The starting design was a nanobody (VHH) that sat with its three CDR loops and part of its framework against the helices and connecting loops of a helix-turn-helix protein from Bacteroidota. All structures and rankings here came from computation, and no affinity was measured.

Target sequence: MTTGAILKAFRERNNLSQEDVASFLSVKREVLSYYENDSREAPLDVLEKLADLYGADLTDFFETEYNQVKANIAFAFRANGIEKSDLSEIAQFRKVVKNYFKILELERNNG

Starting nanobody: DVQLQASGGGSVQAGGSLRLSCVASQNLSDSYLVGWYRQVPGSQRERVALIVRDSISYAGSVEGRFTISRDNAKNSIYLQMNNLKPEDSAVYYCRARYDGMYWGQGTQVTVSS

Co-folded model of the target and the binder:
């Protein structure tokens, strides 16, 4: 798999739109789209922010083996006890992430 | 315009050791990503060991047996391979990121039982 495909797979696993993640990164949605389709290589600082957002190891974005990529995505989503958490904790985590992006969007639109 | 030259491959019996080297033609301190990958004919190239900034990862099949290191002063990337197994036989490629991603030409490792 390519780095762009891996970034897209992590984003989709987290149920985030390109607009949500682009707002988090403070880039235009088109720029994130270029990173995800490999028409532009994401800078290291962007990859570090995405690793933090997705709960991934930075090296996960440079894995080439398909089944290992799927395993890494599953592990990152389950990390820090998500595997043991009930559904309400998972929903609250996603709500916090969505509210964070909503606050960032309101600040830009009202600025 | 970056060249990576891998060496140190060869034939060894199972349980033996080899050390692979990869020399870069540009200052290695300018690269935040270095690694070793391997490939057998008919398969995808698989990650063996990777350093990205301060993060290091290994394939599960080699963890505890292989060690990646870099020496920026010598523009060199190393892979120390201990307790080699026949399934480690492959062409090994070094990898580095500068303005793009670059690969070495590969060095053959053959482990006989």
């Amino acid at each position: 798999m390519t780095t762009g495909a891996i970034l897209k797979a992590f984003r989709e696993r987290n149920n985030l739109s390109q607009e949500d993640v682009a707002s988090f990164l403070s880039v235009k949605r088109e720029v994130l789209s270029y990173y995800e389709n490999d028409s532009r290589e994401a800078p290291l600082d962007v990859l570090e922010k995405l690793a933090d957002l997705y709960g991934a190891d930075l090296t996960d974005f440079f894995e080439t083996e398909y089944n290992q990529v799927k395993a890494n995505i599953a592990f990152a989503f389950r990390a820090n006890g998500i595997e043991k958490s009930d559904l309400s904790e998972i929903a609250q985590f996603r709500k916090v992430v969505k509210n964070y992006f909503k606050i960032l969007e309101l600040e830009r639109n009202n600025g | 315009d970056v060249q990576l030259q891998a060496s140190g491959g060869g034939s060894v019996q199972a349980g033996g050791s080899l050390r692979l080297s990869c020399v870069a033609s540009q200052n290695l301190s300018d690269s935040y990503l270095v690694g070793w990958y391997r490939q057998v004919p008919g398969s995808q190239r698989e990650r063996v060991a990777l350093i990205v900034r301060d993060s290091i990862s290994y394939a599960g099949s080699v963890e505890g047996r292989f060690t990646i290191s870099r020496d920026n002063a010598k523009n060199s990337i190393y892979l120390q391979m201990n307790n080699l197994k026949p399934e480690d036989s492959a062409v090994y490629y070094c990898r580095a990121r500068y303005d793009g991603m670059y690969w070495g030409q590969g060095t053959q490792v053959t482990v006989s039982s």

Residues are numbered sequentially along each chain, without an antibody numbering scheme. The binder's Leu33, Val52 and Met101 gathered around target Phe62, while its Tyr32 and Arg53 rested on target Leu44. Three binder arginines, Arg47, Arg53 and Arg97, formed salt bridges with target Glu63, Glu48 and Glu41, respectively. This design served as the first running best.

The first candidate combined the swaps Tyr32Lys, Ser57Val and Arg97Tyr, and it ranked lower than the start. The original residues had supplied packing on target Leu44, a hydrogen bond to target Thr59 and the salt bridge with target Glu41. The candidate could not be placed reliably, so what replaced those contacts was unknown.

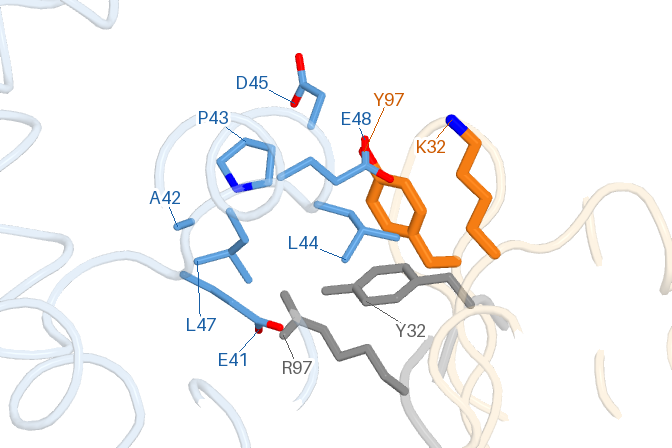
Tyr32Lys and Arg97Tyr are shown near target Glu41 and Leu44, with old side chains gray, new ones orange and target residues blue. Throughout, dashed lines are the polar contacts of just the one model drawn; only those that persist from model to model count as bonds in the text.

Tyr32Phe with Gly100Lys was predicted to be neutral, and the start remained the running best. The binder's Phe32 reached target Leu47 as well as Leu44, and its Lys100 lay against target Glu41, which glycine had only grazed. Elsewhere, hydrogen bonds involving backbone atoms appeared, but binder Ser57 lost its bond to target Thr59. Gains and losses may have cancelled.

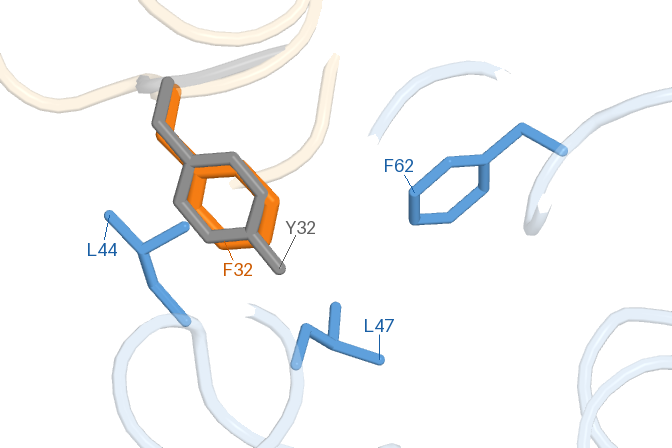
Tyr32Phe is shown beside target Leu44, Leu47 and Phe62, with the old binder laid onto the new pose.

Val52Tyr, Ser57Val and Arg97Tyr together ranked higher and became the running best. In a shifted pose, binder Tyr52 lay against target Leu44, Glu48 and Leu58 and hydrogen-bonded to Glu48, whereas valine had touched Leu58, Thr59 and Phe62. Binder Tyr97 traded the salt bridge for packing on target Glu41, Leu44, Leu47 and Phe62, plus a hydrogen bond to the Ala42 backbone. Binder Val57 still touched target Thr59, without serine's hydrogen bond.

Tyrosine plausibly suited this patch because its ring can cover hydrophobic residues while its hydroxyl reaches a polar partner. Two of these swaps had also been in the first candidate, so the result depended on what accompanied them.

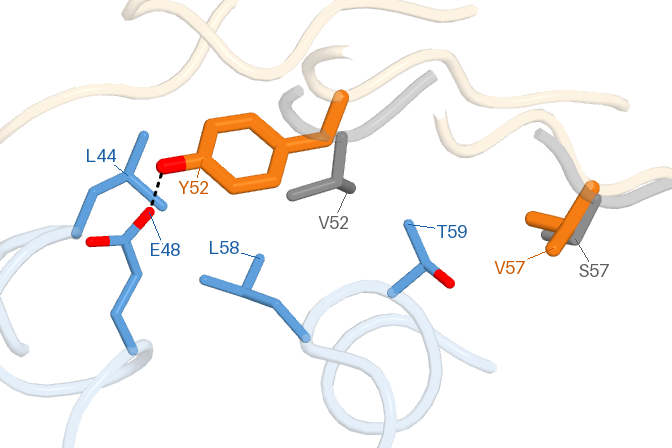
Val52Tyr and Ser57Val are shown with target Leu44, Glu48, Leu58 and Thr59, with the old binder laid onto the new pose.

A candidate carrying Arg53Glu, Tyr97Arg and Asp99Gly was predicted to bind far worse. It gave no dependable pose, but the earlier contacts suggested two costs. Glutamate at binder position 53 would face a like charge in target Glu48, and arginine at 97 removed the ring from the hydrophobic patch.

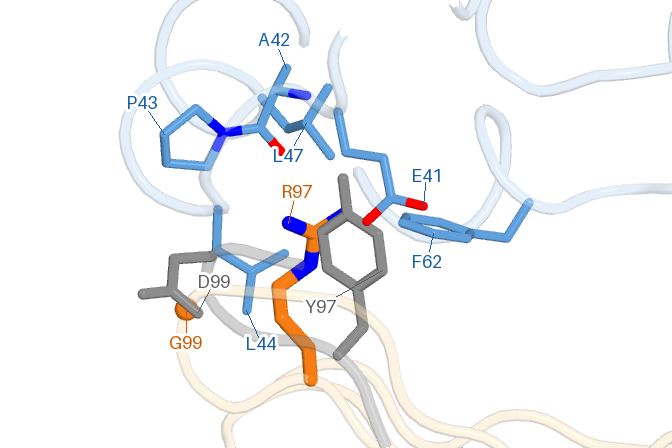
Tyr97Arg and Asp99Gly are overlaid on the earlier pose near target Glu41, Pro43, Leu44 and Phe62.

With Tyr32Lys, Tyr98Thr and Gly100Glu, the design ranked lower. The pose shifted, and binder Lys32 and Arg95 formed salt bridges with target Glu48 and Glu41. However, binder position 98 lost its backbone hydrogen bond to target Leu44, and binder Arg47 let go of target Glu63 and Thr64. The new charge pairs apparently did not repay these losses.

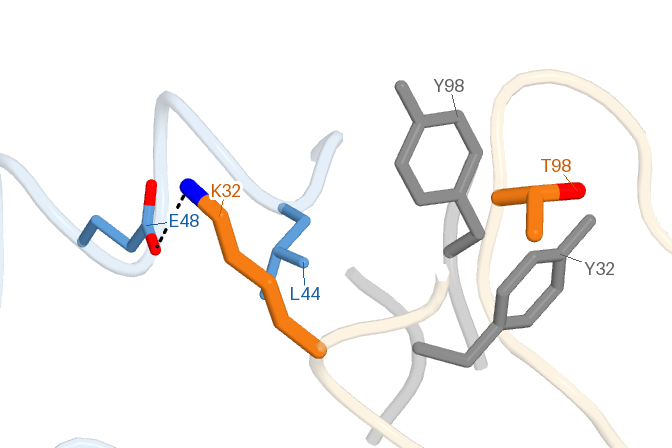
Tyr32Lys and Tyr98Thr are shown with target Leu44 and Glu48.

The pair Leu50Asn and Tyr98Phe was predicted to be beneficial and was carried forward. Binder Phe98 kept the backbone hydrogen bond to target Leu44, which needed no hydroxyl. Binder Asn50 only brushed target Phe62, where leucine had packed, but binder Arg47 now lay against target Phe62 and Glu63 and hydrogen-bonded to the Thr59 backbone. Asparagine may have made room for that arginine, although neither swap was tested alone.

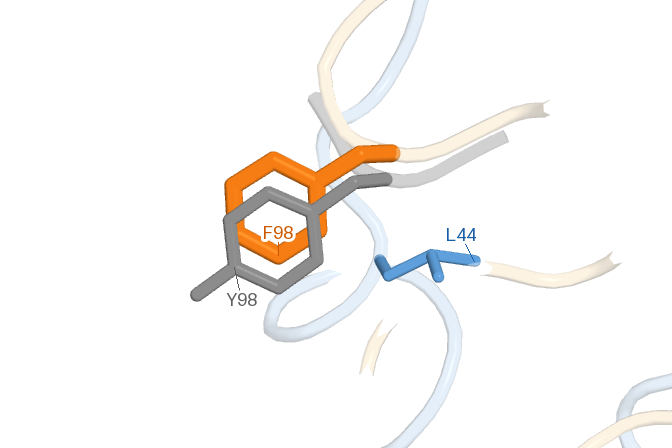
Tyr98Phe is shown beside target Leu44.

Tyr52Lys and Tyr97Leu ranked far below the new running best, with no trustworthy pose. Both tyrosines had combined broad packing with a hydrogen bond. Lysine could in principle pair with target Glu48, and leucine is hydrophobic, but neither offers a flat ring with a polar tip.

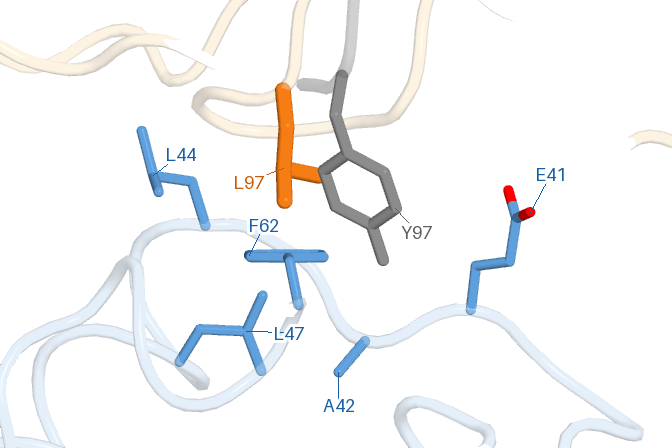
Tyr97Leu is shown among target Ala42, Leu44, Leu47 and Phe62.

Combining Tyr32Leu, Val57Ile and Asp99Met was predicted to be strongly deleterious, and the complex could not be modelled with confidence. Binder Tyr32 and Asp99 had made only glancing contacts, while Val57 had rested on target Thr59. Isoleucine may have crowded that spot, but the old contacts did not explain so large a drop.

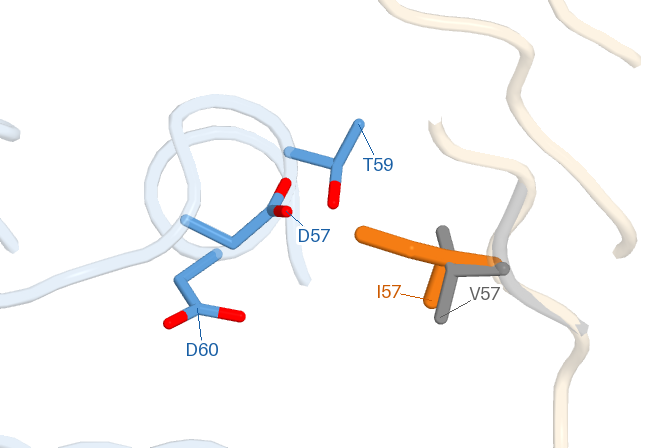
Val57Ile is overlaid on the earlier pose near target Asp57, Thr59 and Asp60.

The next candidate, with Tyr52Thr, Val57Ile and Gly100Pro, ranked far lower and had no reliable placement. Threonine was probably too short to span target Leu44, Glu48 and Leu58 as tyrosine had. Proline could also have distorted CDR3, and isoleucine again added bulk beside target Thr59.

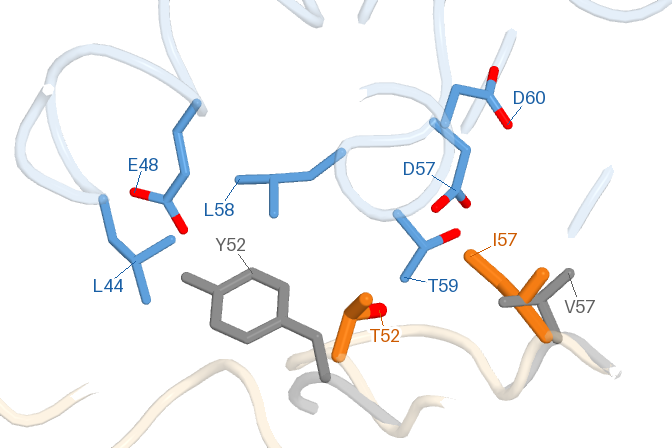
Tyr52Thr and Val57Ile are overlaid on the earlier pose near target Leu44, Glu48, Leu58 and Thr59.

Asn50Leu with Ser55Tyr was predicted to bind much worse. The restored leucine settled onto target Thr59 and Phe62, and binder Arg47 lost its hydrogen bond and packing at those same residues, consistent with competition for space. Binder Tyr55 also gave up serine's hydrogen bond to target Asp57 and found no lasting contact in return.

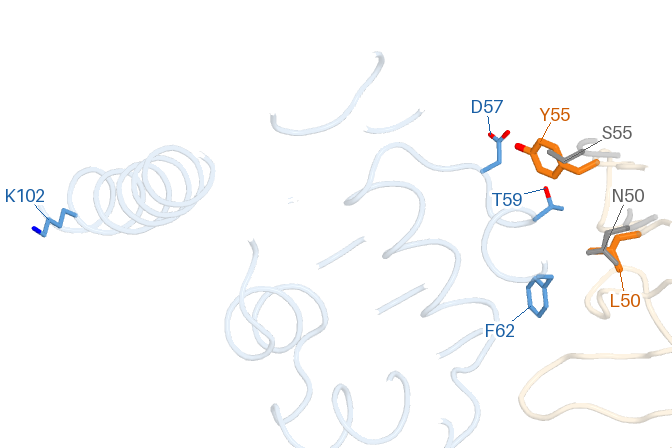
Asn50Leu and Ser55Tyr are shown with target Asp57, Thr59, Phe62 and Lys102.

Tyr52Val and Tyr97Arg, which restored two starting residues, ranked far lower. No convincing pose emerged. Both rings had covered target Leu44, with hydrogen bonds to target Glu48 and Ala42, and the result supported the tyrosine pair as a main source of the third candidate's gain.

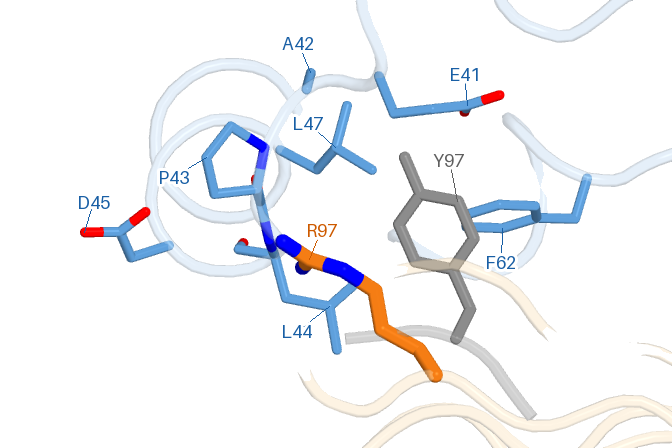
Tyr97Arg is overlaid on the earlier pose near target Glu41, Ala42, Leu44 and Phe62.

The swaps Val57Ser and Met101Phe were predicted to be deleterious together. Binder Phe101 reached target Phe62 while keeping methionine's contact with Glu41, but binder Ser57 scarcely met target Thr59. Binder Arg47 again lost its hold on target Thr59 and Phe62. Loosening around Thr59 may have outweighed the new aromatic contact.

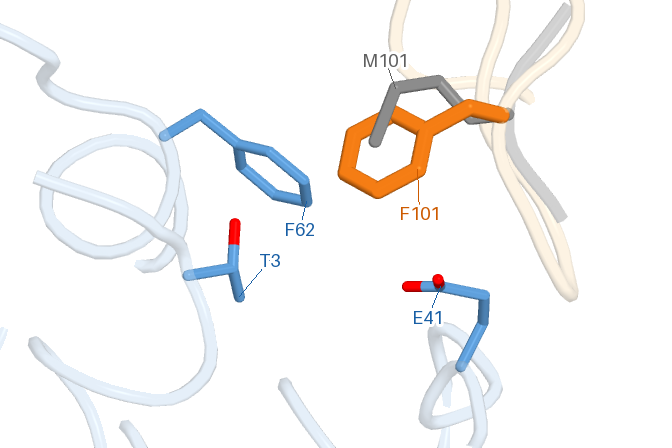
Met101Phe is shown with target Thr3, Glu41 and Phe62.

Tyr52Gly with Ser55Glu ranked far lower and left the pose uncertain. Glycine removed the whole side chain that had covered target Leu44 and Leu58 and bonded to Glu48. Glutamate put a negative charge where serine had hydrogen-bonded to target Asp57, so repulsion may have added to the loss.

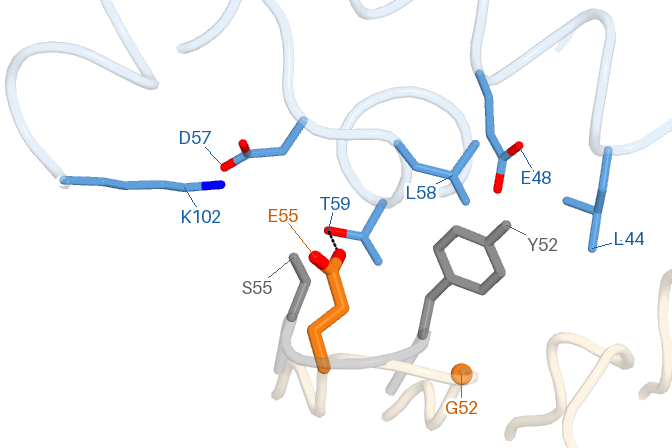
Ser55Glu and Tyr52Gly are shown with target Leu44, Glu48, Asp57 and Leu58.

For Ser31Ala and Val57Ile, predicted binding was far worse, again without a dependable pose. Binder Ser31 had only skimmed target Leu44, which made the change against target Thr59 the likelier cause. Every candidate containing Val57Ile fell steeply, suggesting little room for an extra carbon, though that swap always had company.

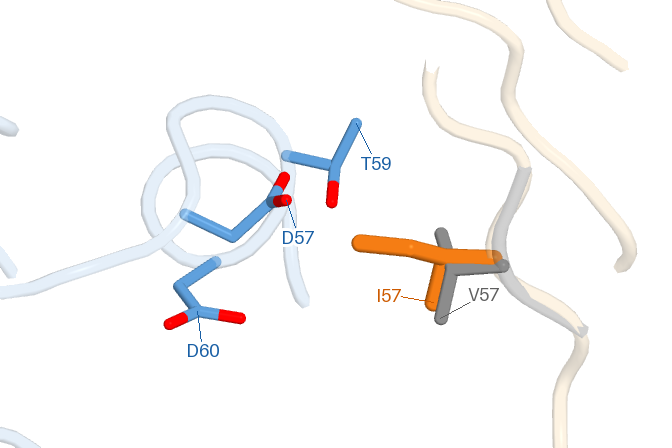
Val57Ile is shown against target Asp57, Thr59 and Asp60, with the variant laid onto the earlier pose.

Leu33Val, Ser55Arg and Tyr97Ala sent the design far down the ranking, and its placement was unresolved. Binder Leu33 and Tyr97 had both covered target Leu44 and Phe62, so shortening them probably left a hollow. Any attraction between the new arginine and target Asp57, serine's former partner, was apparently insufficient.

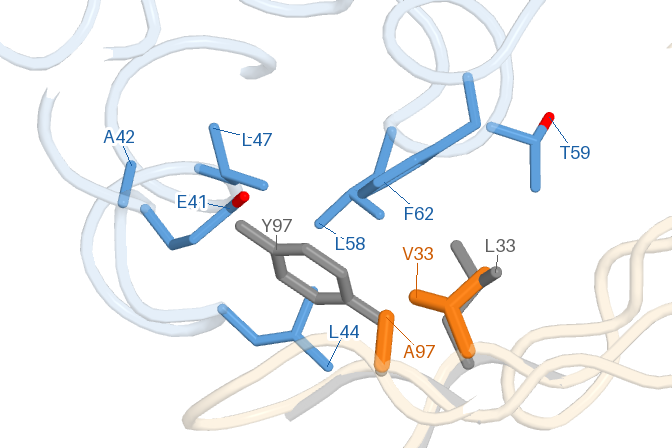
Tyr97Ala and Leu33Val are overlaid on the earlier pose near target Leu44, Leu47 and Phe62.

Arg95Glu with Met101Phe was predicted to bind better and became the running best. Where methionine had leaned on target Glu41, binder Phe101 hydrogen-bonded to it through its own backbone and packed against target Phe62. Binder Glu95 largely withdrew from Phe62, which arginine had contacted. Since Met101Phe had also appeared in a lower-ranked candidate, the ring may have needed Arg95 removed or Val57 retained in the binder.

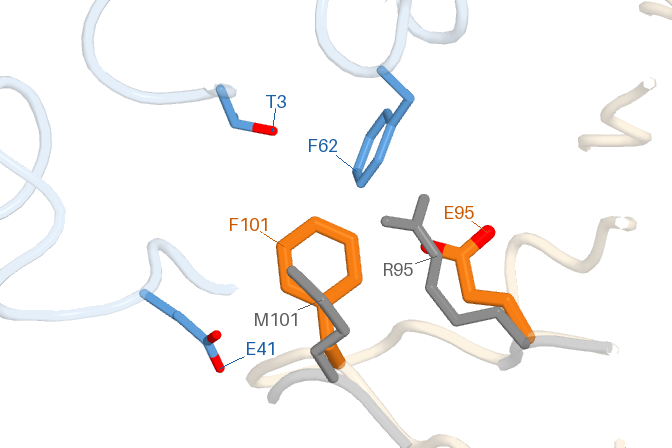
Met101Phe and Arg95Glu are shown with target Thr3, Glu41 and Phe62.

A candidate with Asn50Leu, Glu95Arg and Asp99Ser ranked far lower. Binder Arg95 gained a salt bridge with target Glu41, while binder Ser99 made no steady contact. Binder Leu50 returned to target Phe62, and the binder's Arg47 and Tyr37 lost their hydrogen bonds to the target backbone at Thr59 and Phe62, respectively. Once more, leucine at position 50 may have unsettled the framework contacts.

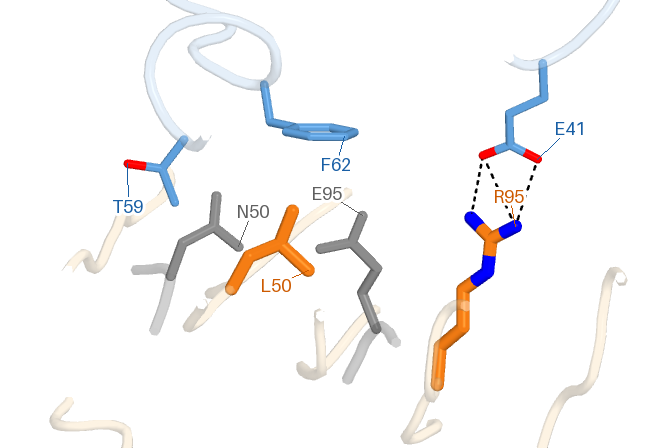
Asn50Leu and Glu95Arg are shown with target Glu41, Thr59 and Phe62.

The best design overall carried Leu50Asn, Val52Tyr, Ser57Val, Arg95Glu, Arg97Tyr, Tyr98Phe and Met101Phe. It ranked far higher than the start, and its interface was predicted with confidence.

Final nanobody: DVQLQASGGGSVQAGGSLRLSCVASQNLSDSYLVGWYRQVPGSQRERVANIYRDSIVYAGSVEGRFTISRDNAKNSIYLQMNNLKPEDSAVYYCEAYFDGFYWGQGTQVTVSS

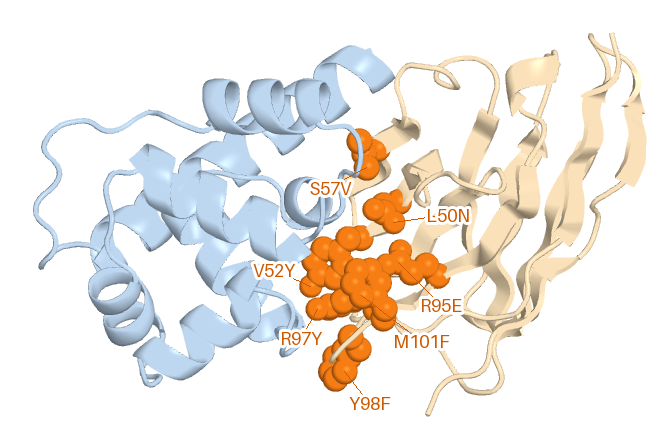
The final complex is shown with the target pale blue, the binder pale orange and side chains that differ from the start as orange spheres.

The predictions favored a binder that covered the target's Leu44, Leu47, Leu58 and Phe62 with rings and hydrogen-bonded around that patch. Binder positions 52 and 97 did best as tyrosines, supported by Leu33 and by Phe101 alongside Glu95. Compact Val57 suited target Thr59, and binder Phe98 kept a backbone bond to target Leu44. Polar Asn50 appeared to leave framework Arg47 free to engage target Thr59, Phe62, Glu63 and Thr64, while framework Tyr37 bonded to the Phe62 backbone. At the rim, binder Arg53 paired with target Glu48, binder Asp54 with target Lys102, and binder Ser55 with target Asp57 and Lys102.

The predictions disfavored candidates that replaced either key tyrosine, put isoleucine at 57, restored leucine at 50 or enlarged Ser55, although each of these lessons came from combined swaps. New salt bridges did not lift a candidate that had lost established packing and backbone hydrogen bonds.